# A nanobody against a bacterial DUF3427 domain-containing protein

Target sequence: MSSDKTNCPIFVNYHKSDDISGTTKYKDGFINKFEFQWMSKSKRTLKSPDVITIRENKIRLPLFIKKSNDEGTDFYYMGDVQPIDSSFKNDKLKDDKGKDVNVVTLVFKMNVPVEDNLYNYLTEANI

Starting nanobody, numbered sequentially along the chain: QVQLVESGGGLVQPGRSLRLSCAASGYTVSEGVMAWYRQAPGKQRELVASINTSGTPKYADSVKGRFTISRDNGKNTVYLQMNSLKPEDTAVYYCNVYGIGYWGQGTQVTVSS

Predicted starting complex, target first:
């Protein structure tokens, strides 16, 4: 969370290195061109201050996505997003030792739908 | 509420064909990446084919040239045409919205020599 009280930028590595084949560690991803499911940092609940800041929707939420760690530091600016209030929920993520850690999941609505070429590039299936 | 319903599985002899269907409701299949996975007994679920929003398909090497994924936007349905079936294609086949985990219940395909 930025100390600048005018925005809260959201950074996502889209293709994290090891979790497509049936271990569902990662809960970030596009539902479609209009909606992006997002997972908070670890050790968060619906009462966490950064989650509350996002949910209040009173500052800008710019979304930045990097396709994968192989792309270095280059992020695509996806525009600003709006949280969908009804989508916020407490959830669990397994840590490196297999223990449950609290997270929050929610859906962001894209202010501008993702253009098809960029969408397909970012979401490219890894077969 | 997203529902994905697979159909078209069955028992067939090697070399025969099947066409699987995935009818979607609560999700528009042209607006995301749709995928077919399969899971054989005792094995991990594996990605078989995907189709992106522009209609571009991708295939696992094990099925390339034999399987064809396609989409009918008017029927909100994704298909998997499976030709030249082999015993190793035996599995439960699942339709999925790629990356998000909307899954169907699966349809069994059994290829028996």
């Amino acid at each position: 969370m930025s100390s600048d009280k005018t925005n809260c930028p959201i950074f996502v590595n889209y293709h994290k290195s090891d979790d497509i084949s049936g271990t569902t560690k990662y809960k970030d991803g596009f539902i479609n061109k209009f909606e992006f499911q997002w997972m908070s940092k670890s050790k968060r609940t619906l009462k966490s201050p950064d989650v509350i800041t996002i949910r209040e929707n009173k500052i800008r939420l710019p979304l930045f996505i990097k396709k994968s760690n192989d792309e270095g530091t280059d992020f695509y600016y996806m525009g600003d997003v709006q949280p969908i209030d009804s989508s916020f929920k407490n959830d669990k993520l397994k840590d490196d030792k297999g223990k449950d850690v609290n997270v929050v999941t929610l859906v962001f609505k894209m202010n501008v739908p993702v253009e098809d070429n960029l969408y397909n590039y970012l979401t490219e299936a890894n077969i | 509420q997203v529902q994905l319903v697979e159909s078209g599985g069955g028992l067939v002899q090697p070399g025969r064909s099947l066409r699987l269907s995935c009818a979607a409701s609560g999700y528009t299949v042209s607006e995301g990446v749709m995928a077919w996975y399969r899971q054989a007994p005792g094995k991990q679920r594996e990605l078989v084919a995907s189709i992106n929003t522009s209609g571009t398909p991708k295939y696992a090497d094990s099925v390339k040239g034999r399987f064809t994924i396609s989409r009918d936007n008017g029927k909100n349905t994704v298909y998997l045409q499976m030709n030249s079936l082999k015993p190793e294609d035996t599995a439960v086949y699942y339709c999925n919205v790629y990356g998000i985990g909307y899954w169907g219940q699966g349809t069994q395909v059994t290829v028996s020599s």

All structures and binding changes described here are computational predictions, not measurements.

## CDR1 and the neighbouring loops

Trial 1 makes the replacement Y27K in CDR1, where the binder's Tyr27 rests against the target's Ile31 and hydrogen-bonds to its backbone. The variant ranks far worse than the starting design, with no reliable docking. A charged, flexible lysine is probably a poor cover for this hydrophobic side chain.

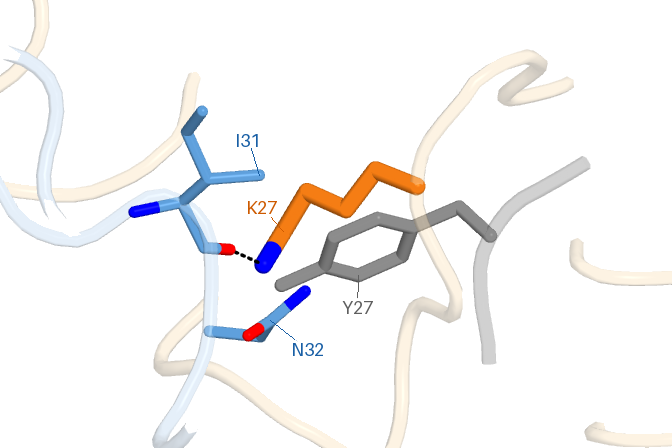
Y27K beside the target's Ile31 and Asn32, with the old side chain gray, the new one orange and target residues blue. The close-ups each come from a single predicted structure, whose polar contacts are dashed; the text follows the consensus of the predictions, so the two can differ.

Trial 2 combines S50G+Y98H+I100K. The binder's Ser50 only grazes the target's Ala125 and Ile127, Tyr98 touches Ala125 and bonds to the Asn126 backbone, and Ile100 lies across Gly29, Phe30 and Ile31. The combination is predicted to impair binding severely and yields no convincing complex. Lysine on that nonpolar patch is a plausible culprit, though it is not tested alone.

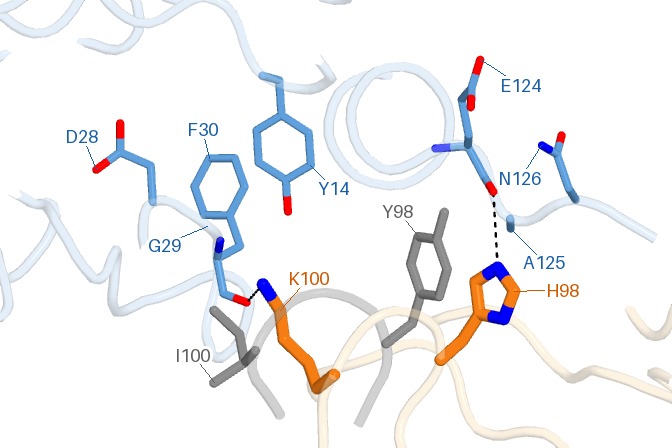
I100K and Y98H with target residues including Gly29, Phe30, Ala125 and Asn126.

In trial 3, S54K replaces a CDR2 serine that hydrogen-bonds to the target's Asn120. The ranking is essentially unchanged, so the starting design remains the incumbent, the best so far. Lysine only brushes the target's Asn117 and Asn120, while contacts elsewhere are traded, suggesting that the serine's bond is dispensable.

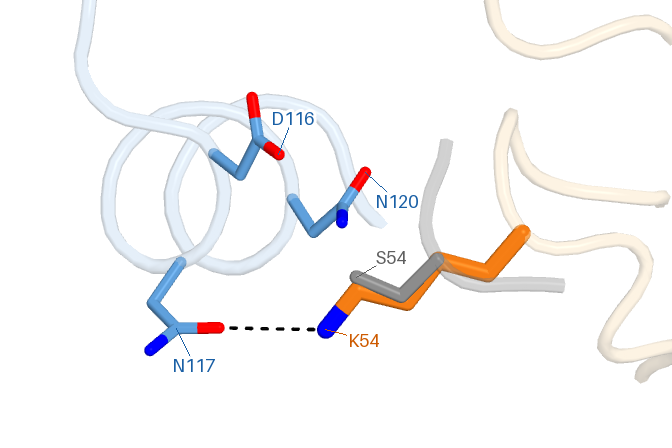
S54K near the target's Asp116, Asn117 and Asn120.

Trial 4 tries Y27L, again removing the tyrosine that covers and bonds to the target's Ile31. This ranks better and becomes the incumbent. Leucine keeps the packing without the hydrogen bond, so nonpolar contact appears to be what matters here. The binder's Ile100 also reaches the target's Gln37, but several other contacts disappear, leaving the gain only partly explained.

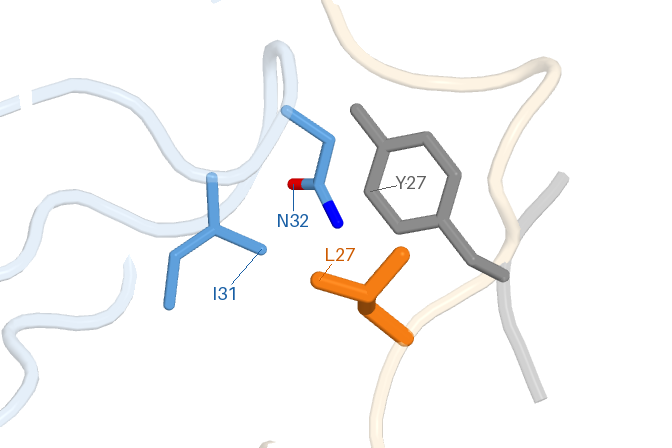
Y27L beside the target's Ile31 and Asn32.

## CDR2 and the middle of the interface

Trial 5 introduces L27Y+T53Y+S54D+G99N. In the incumbent, Leu27 touches the target's Ile31, Thr53 skims Tyr119 and Asn120, Ser54 has no steady partner, and Gly99 lies loosely near Thr23, Tyr26, Asp28 and Gly29. The set is predicted to improve binding, and all four replacements are carried forward.

The pose shifts, and Tyr27 recovers its backbone bond. The binder's Tyr53 lies against the target's Lys33, Asp116 and Tyr119, hydrogen-bonding to Asp116. Asp54 bonds to the target's Asn120, while Asn99 touches Tyr14 and bonds to the backbones of Tyr14 and Asp28. Filling underused positions with hydrogen-bonding side chains probably helps, although no single replacement can take the credit.

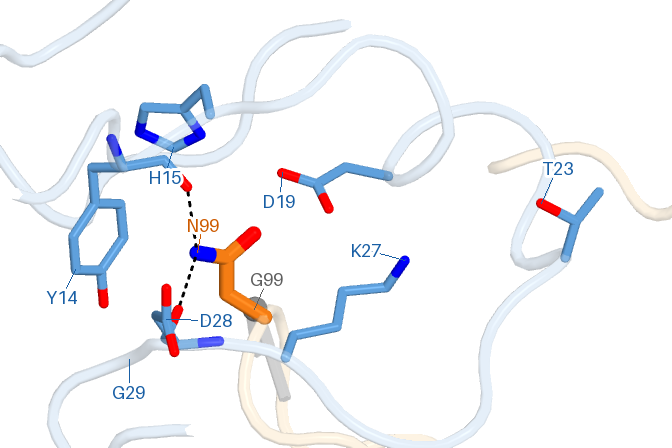
G99N among target residues including Tyr14, Thr23, Asp28 and Gly29.

Trial 6 is K58E. The binder's Lys58 forms a salt bridge with the target's Glu124, bonds to the Ala125 backbone and lies along Ile127. The variant ranks far worse and cannot be placed with confidence. Glutamate would face a like charge and could not donate the backbone bond, which likely explains the drop.

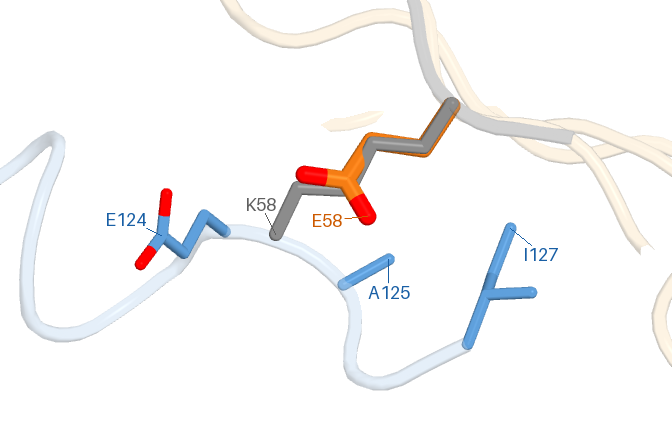
K58E laid onto the incumbent's pose, with the target's Glu124, Ala125 and Ile127.

Trial 7 makes E31Q+N52H+K58V. The binder's Glu31 touches the target's Asn32 and makes a backbone hydrogen bond with Tyr119, Asn52 meets Glu124 and the Ala125 backbone, and Lys58 holds its salt bridge. Predicted binding is greatly impaired, and no dependable pose emerges. Losing the lysine could be enough, though the other replacements may contribute.

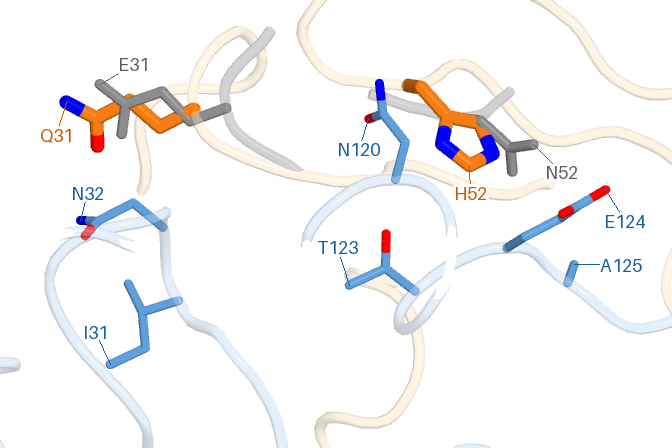
E31Q and N52H with target residues including Asn32, Glu124 and Ala125.

## CDR1 and CDR3 around the target's Ile31

In trial 8, G32S adds a side chain where the binder's glycine makes only glancing contact with the target's Tyr119. It ranks far worse. Serine gains a hydrogen bond to the target's Ile31 backbone and new contacts form at Thr24, Tyr26 and Lys27, but the binder lets go at Asn32, Thr123 and, through Asn52, Glu124. Glycine's small size or backbone freedom may be needed to seat the loop.

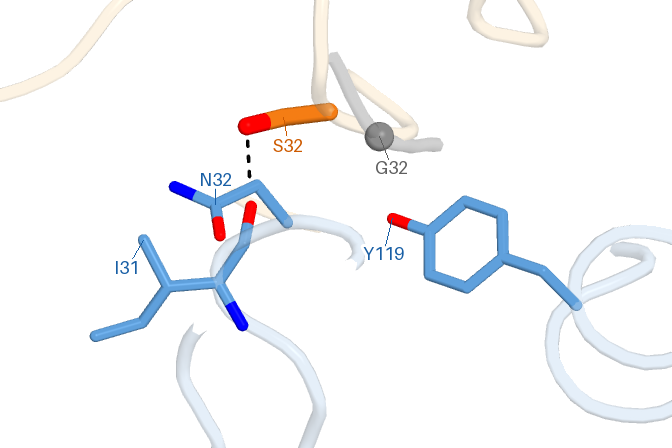
G32S with the target's Ile31, Asn32 and Tyr119.

Trial 9 tests Y27W+V33T+G101Q. The binder's Tyr27 covers the target's Ile31, Val33 sits against Thr123, and Gly101 has no consistent contact. Predicted binding is about the same, and the incumbent stays. Tryptophan still covers the target's Ile31, threonine bonds to the Thr123 backbone, and glutamine finds no partner. The first two seem to be workable substitutes, though opposing effects could cancel.

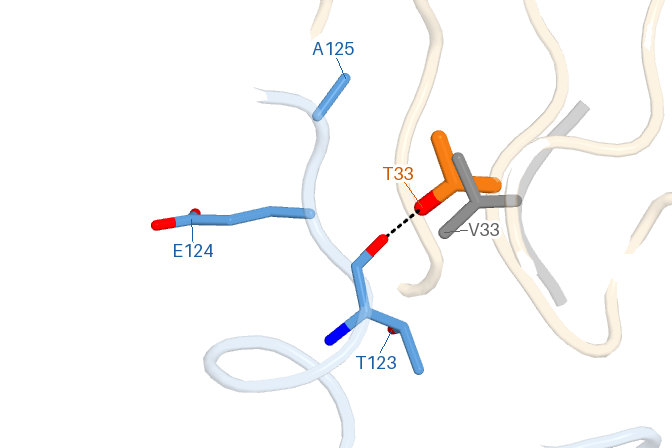
V33T beside the target's Thr123, Glu124 and Ala125.

Trial 10 brings Y27T+V33E+I100S+Y102I. The binder's Tyr27 and Ile100 both touch the target's Ile31, with Ile100 also meeting Gly29 and making a backbone bond with Gln37. Val33 contacts the target's Thr123, and Tyr102 grazes Ile31 and Gln37. The result ranks far worse, without a trustworthy binding mode. Likely liabilities are the lost nonpolar cover over the target's Ile31 and a new acid near its Glu124.

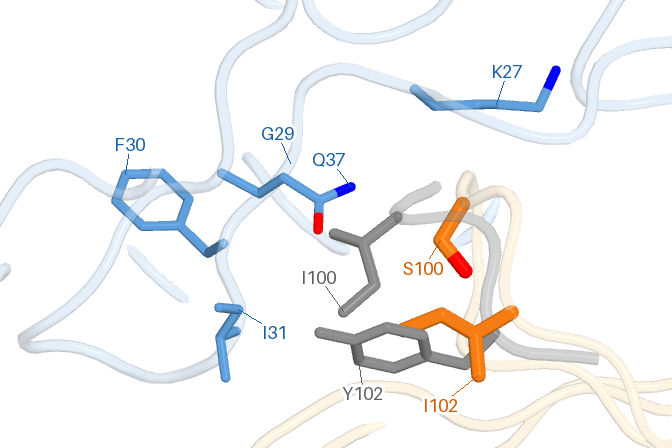
I100S and Y102I laid onto the incumbent's pose, with target residues including Gly29, Ile31 and Gln37.

Trial 11 makes E31D+I100V+Y102W. The binder's Glu31 contacts the target's Asn32 and Tyr119, Ile100 meets Gly29, Ile31 and Gln37, and Tyr102 lies at the fringe of Ile31 and Gln37. This variant ranks better and takes over as incumbent.

Asp31 preserves the glutamate's contacts, Val100 keeps the isoleucine's and nestles against the target's Gln37, and Trp102 settles onto Ile31. The binder's Tyr37 also reaches the target's Thr24, and Tyr53 gains a hydrogen bond to Lys33. A compact aliphatic residue beside a broader ring may fit this patch more closely, but the contributions cannot be separated.

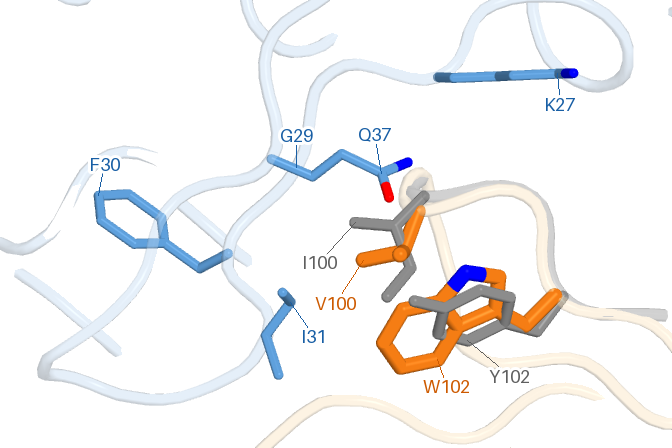
I100V and Y102W with target residues including Gly29, Ile31 and Gln37.

Trial 12 is Y27D+G32D+V33T, changing the binder residues that cover the target's Ile31, skim Tyr119 and touch Thr123, respectively. It is predicted to impair binding heavily, and the docking becomes uncertain. Thr33 was tolerated in trial 9, so suspicion falls on the aspartates, one facing a hydrophobic side chain and the other displacing the glycine.

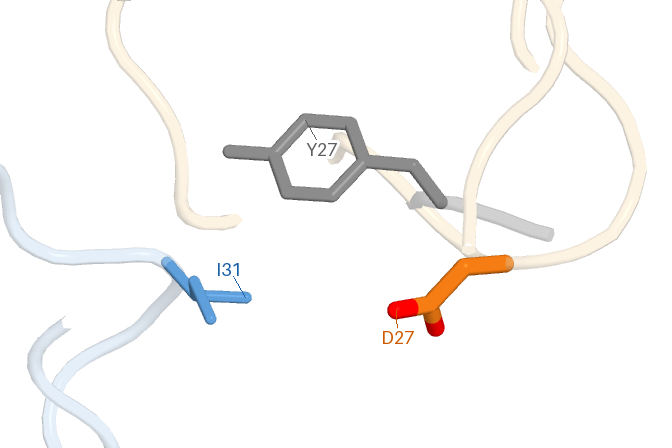
Y27D laid onto the incumbent's pose beside the target's Ile31.

## The polar contacts of CDR2 and CDR3

Trial 13 applies Y53T+Y98F+N99V. The binder's Tyr53 bonds to the target's Lys33 and Asp116 and leans on Tyr119. Tyr98 touches the target's His15 and Ala125 and bonds to the Asn126 backbone, while Asn99 bonds to the Tyr14 and Asp28 backbones. The variant ranks worse.

Thr53 keeps the target's Tyr119 and bonds to Asn120, but Asp54 loses its bonds there. Phe98 and Val99 retain packing and reach the target's Asp19, yet neither side chain can hydrogen-bond. The new contacts apparently do not repay the lost polar ones.

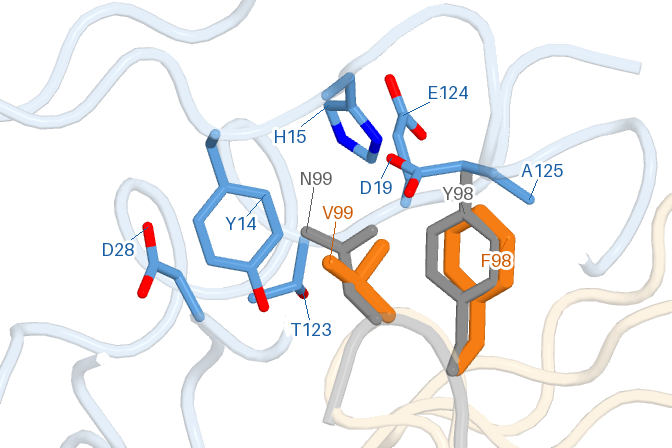
Y98F and N99V with target residues including Tyr14, His15, Asp19 and Ala125.

Trial 14 combines V33L+N52A+Y53E+N99T. The binder's Val33 and Asn52 touch the target's Thr123 and Glu124, Tyr53 spans Lys33, Asp116 and Tyr119, and Asn99 engages Tyr14 and Asp28. It ranks far worse, and no credible complex is predicted. Glutamate may repel the target's Asp116, and threonine may be too short to make the asparagine's bonds.

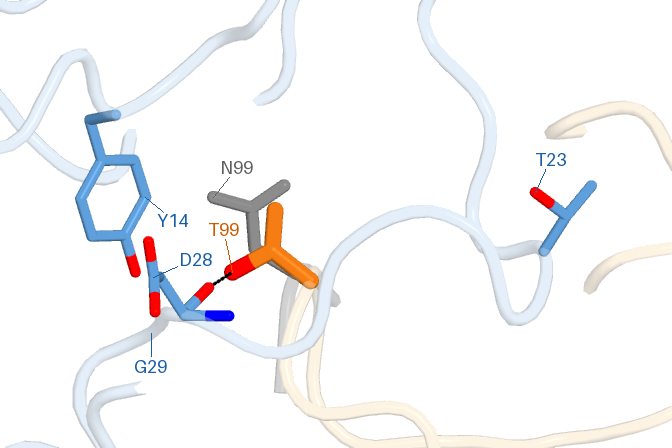
N99T with the target's Tyr14, Thr23, Asp28 and Gly29.

In trial 15, V33R+N99F+V100L enlarges the binder residues facing the target's Thr123, the Tyr14 and Asp28 backbones, and the patch of Gly29, Ile31 and Gln37. Predicted binding is much impaired. Arg33 bonds to the target's Thr123 and Phe99 touches Tyr14, His15 and Ala125, but the backbone bonds at position 99 vanish. Leu100 loses the target's Gln37, and Asp31 loses both its partners. The added bulk probably unseats the loops.

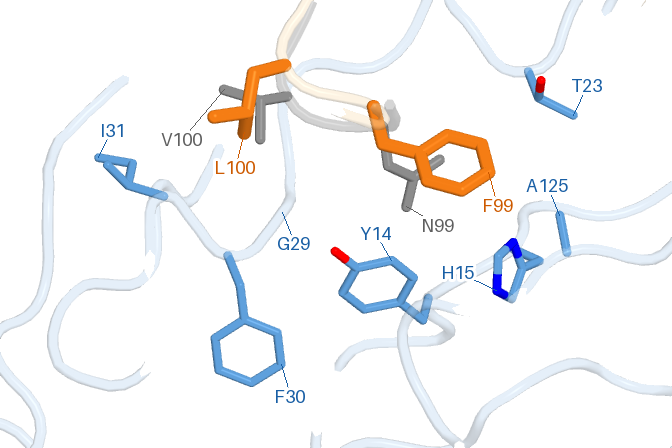
N99F and V100L with target residues including Tyr14, His15, Gly29 and Ile31.

Trial 16 makes Y27S+G32N+Y53F. The binder's Tyr27 covers the target's Ile31, Gly32 lies lightly against Tyr119, and Tyr53 bonds to Lys33 and Asp116. This ranks far worse and has no well-defined pose. Reduced nonpolar cover, loss of the glycine and removal of a bonding hydroxyl could each contribute.

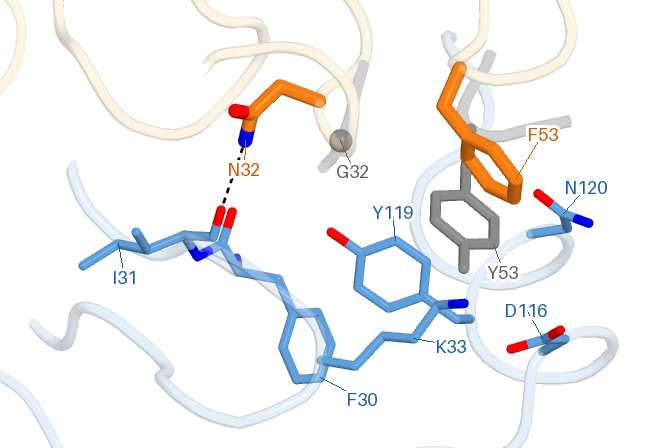
Y53F and G32N with target residues including Lys33, Asp116 and Tyr119.

## What the target wants

The best design is the one from trial 11, which carries E31D+T53Y+S54D+G99N+I100V+Y102W relative to the start. It ranks far better than the starting nanobody and has a confidently predicted interface.

Final sequence: QVQLVESGGGLVQPGRSLRLSCAASGYTVSDGVMAWYRQAPGKQRELVASINYDGTPKYADSVKGRFTISRDNGKNTVYLQMNSLKPEDTAVYYCNVYNVGWWGQGTQVTVSS

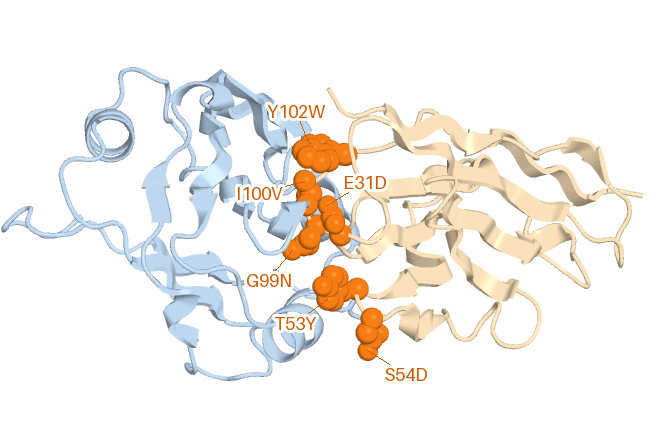
The final complex, with the target pale blue, the binder pale orange and side chains that differ from the start as orange spheres.

The predictions favor nonpolar cover for the target's Ile31: tyrosine, leucine or tryptophan at binder position 27, valine or isoleucine at 100, and an aromatic residue at 102. They also favor hydrogen-bonding side chains, with Tyr53 toward the target's Lys33 and Asp116, Tyr98 toward the Asn126 backbone, and Asn99 toward the Tyr14 and Asp28 backbones, though this evidence comes from combined replacements. Binder position 33 appears to suit a compact valine or threonine against the target's Thr123, while 54 seems more permissive.

Single replacements argue most directly for keeping the binder's Lys58 opposite the target's Glu124, keeping Gly32, and avoiding lysine at 27. The combinations further caution against small polar or charged residues at binder positions 27 and 100, bulk at 33, and nonpolar side chains at 99.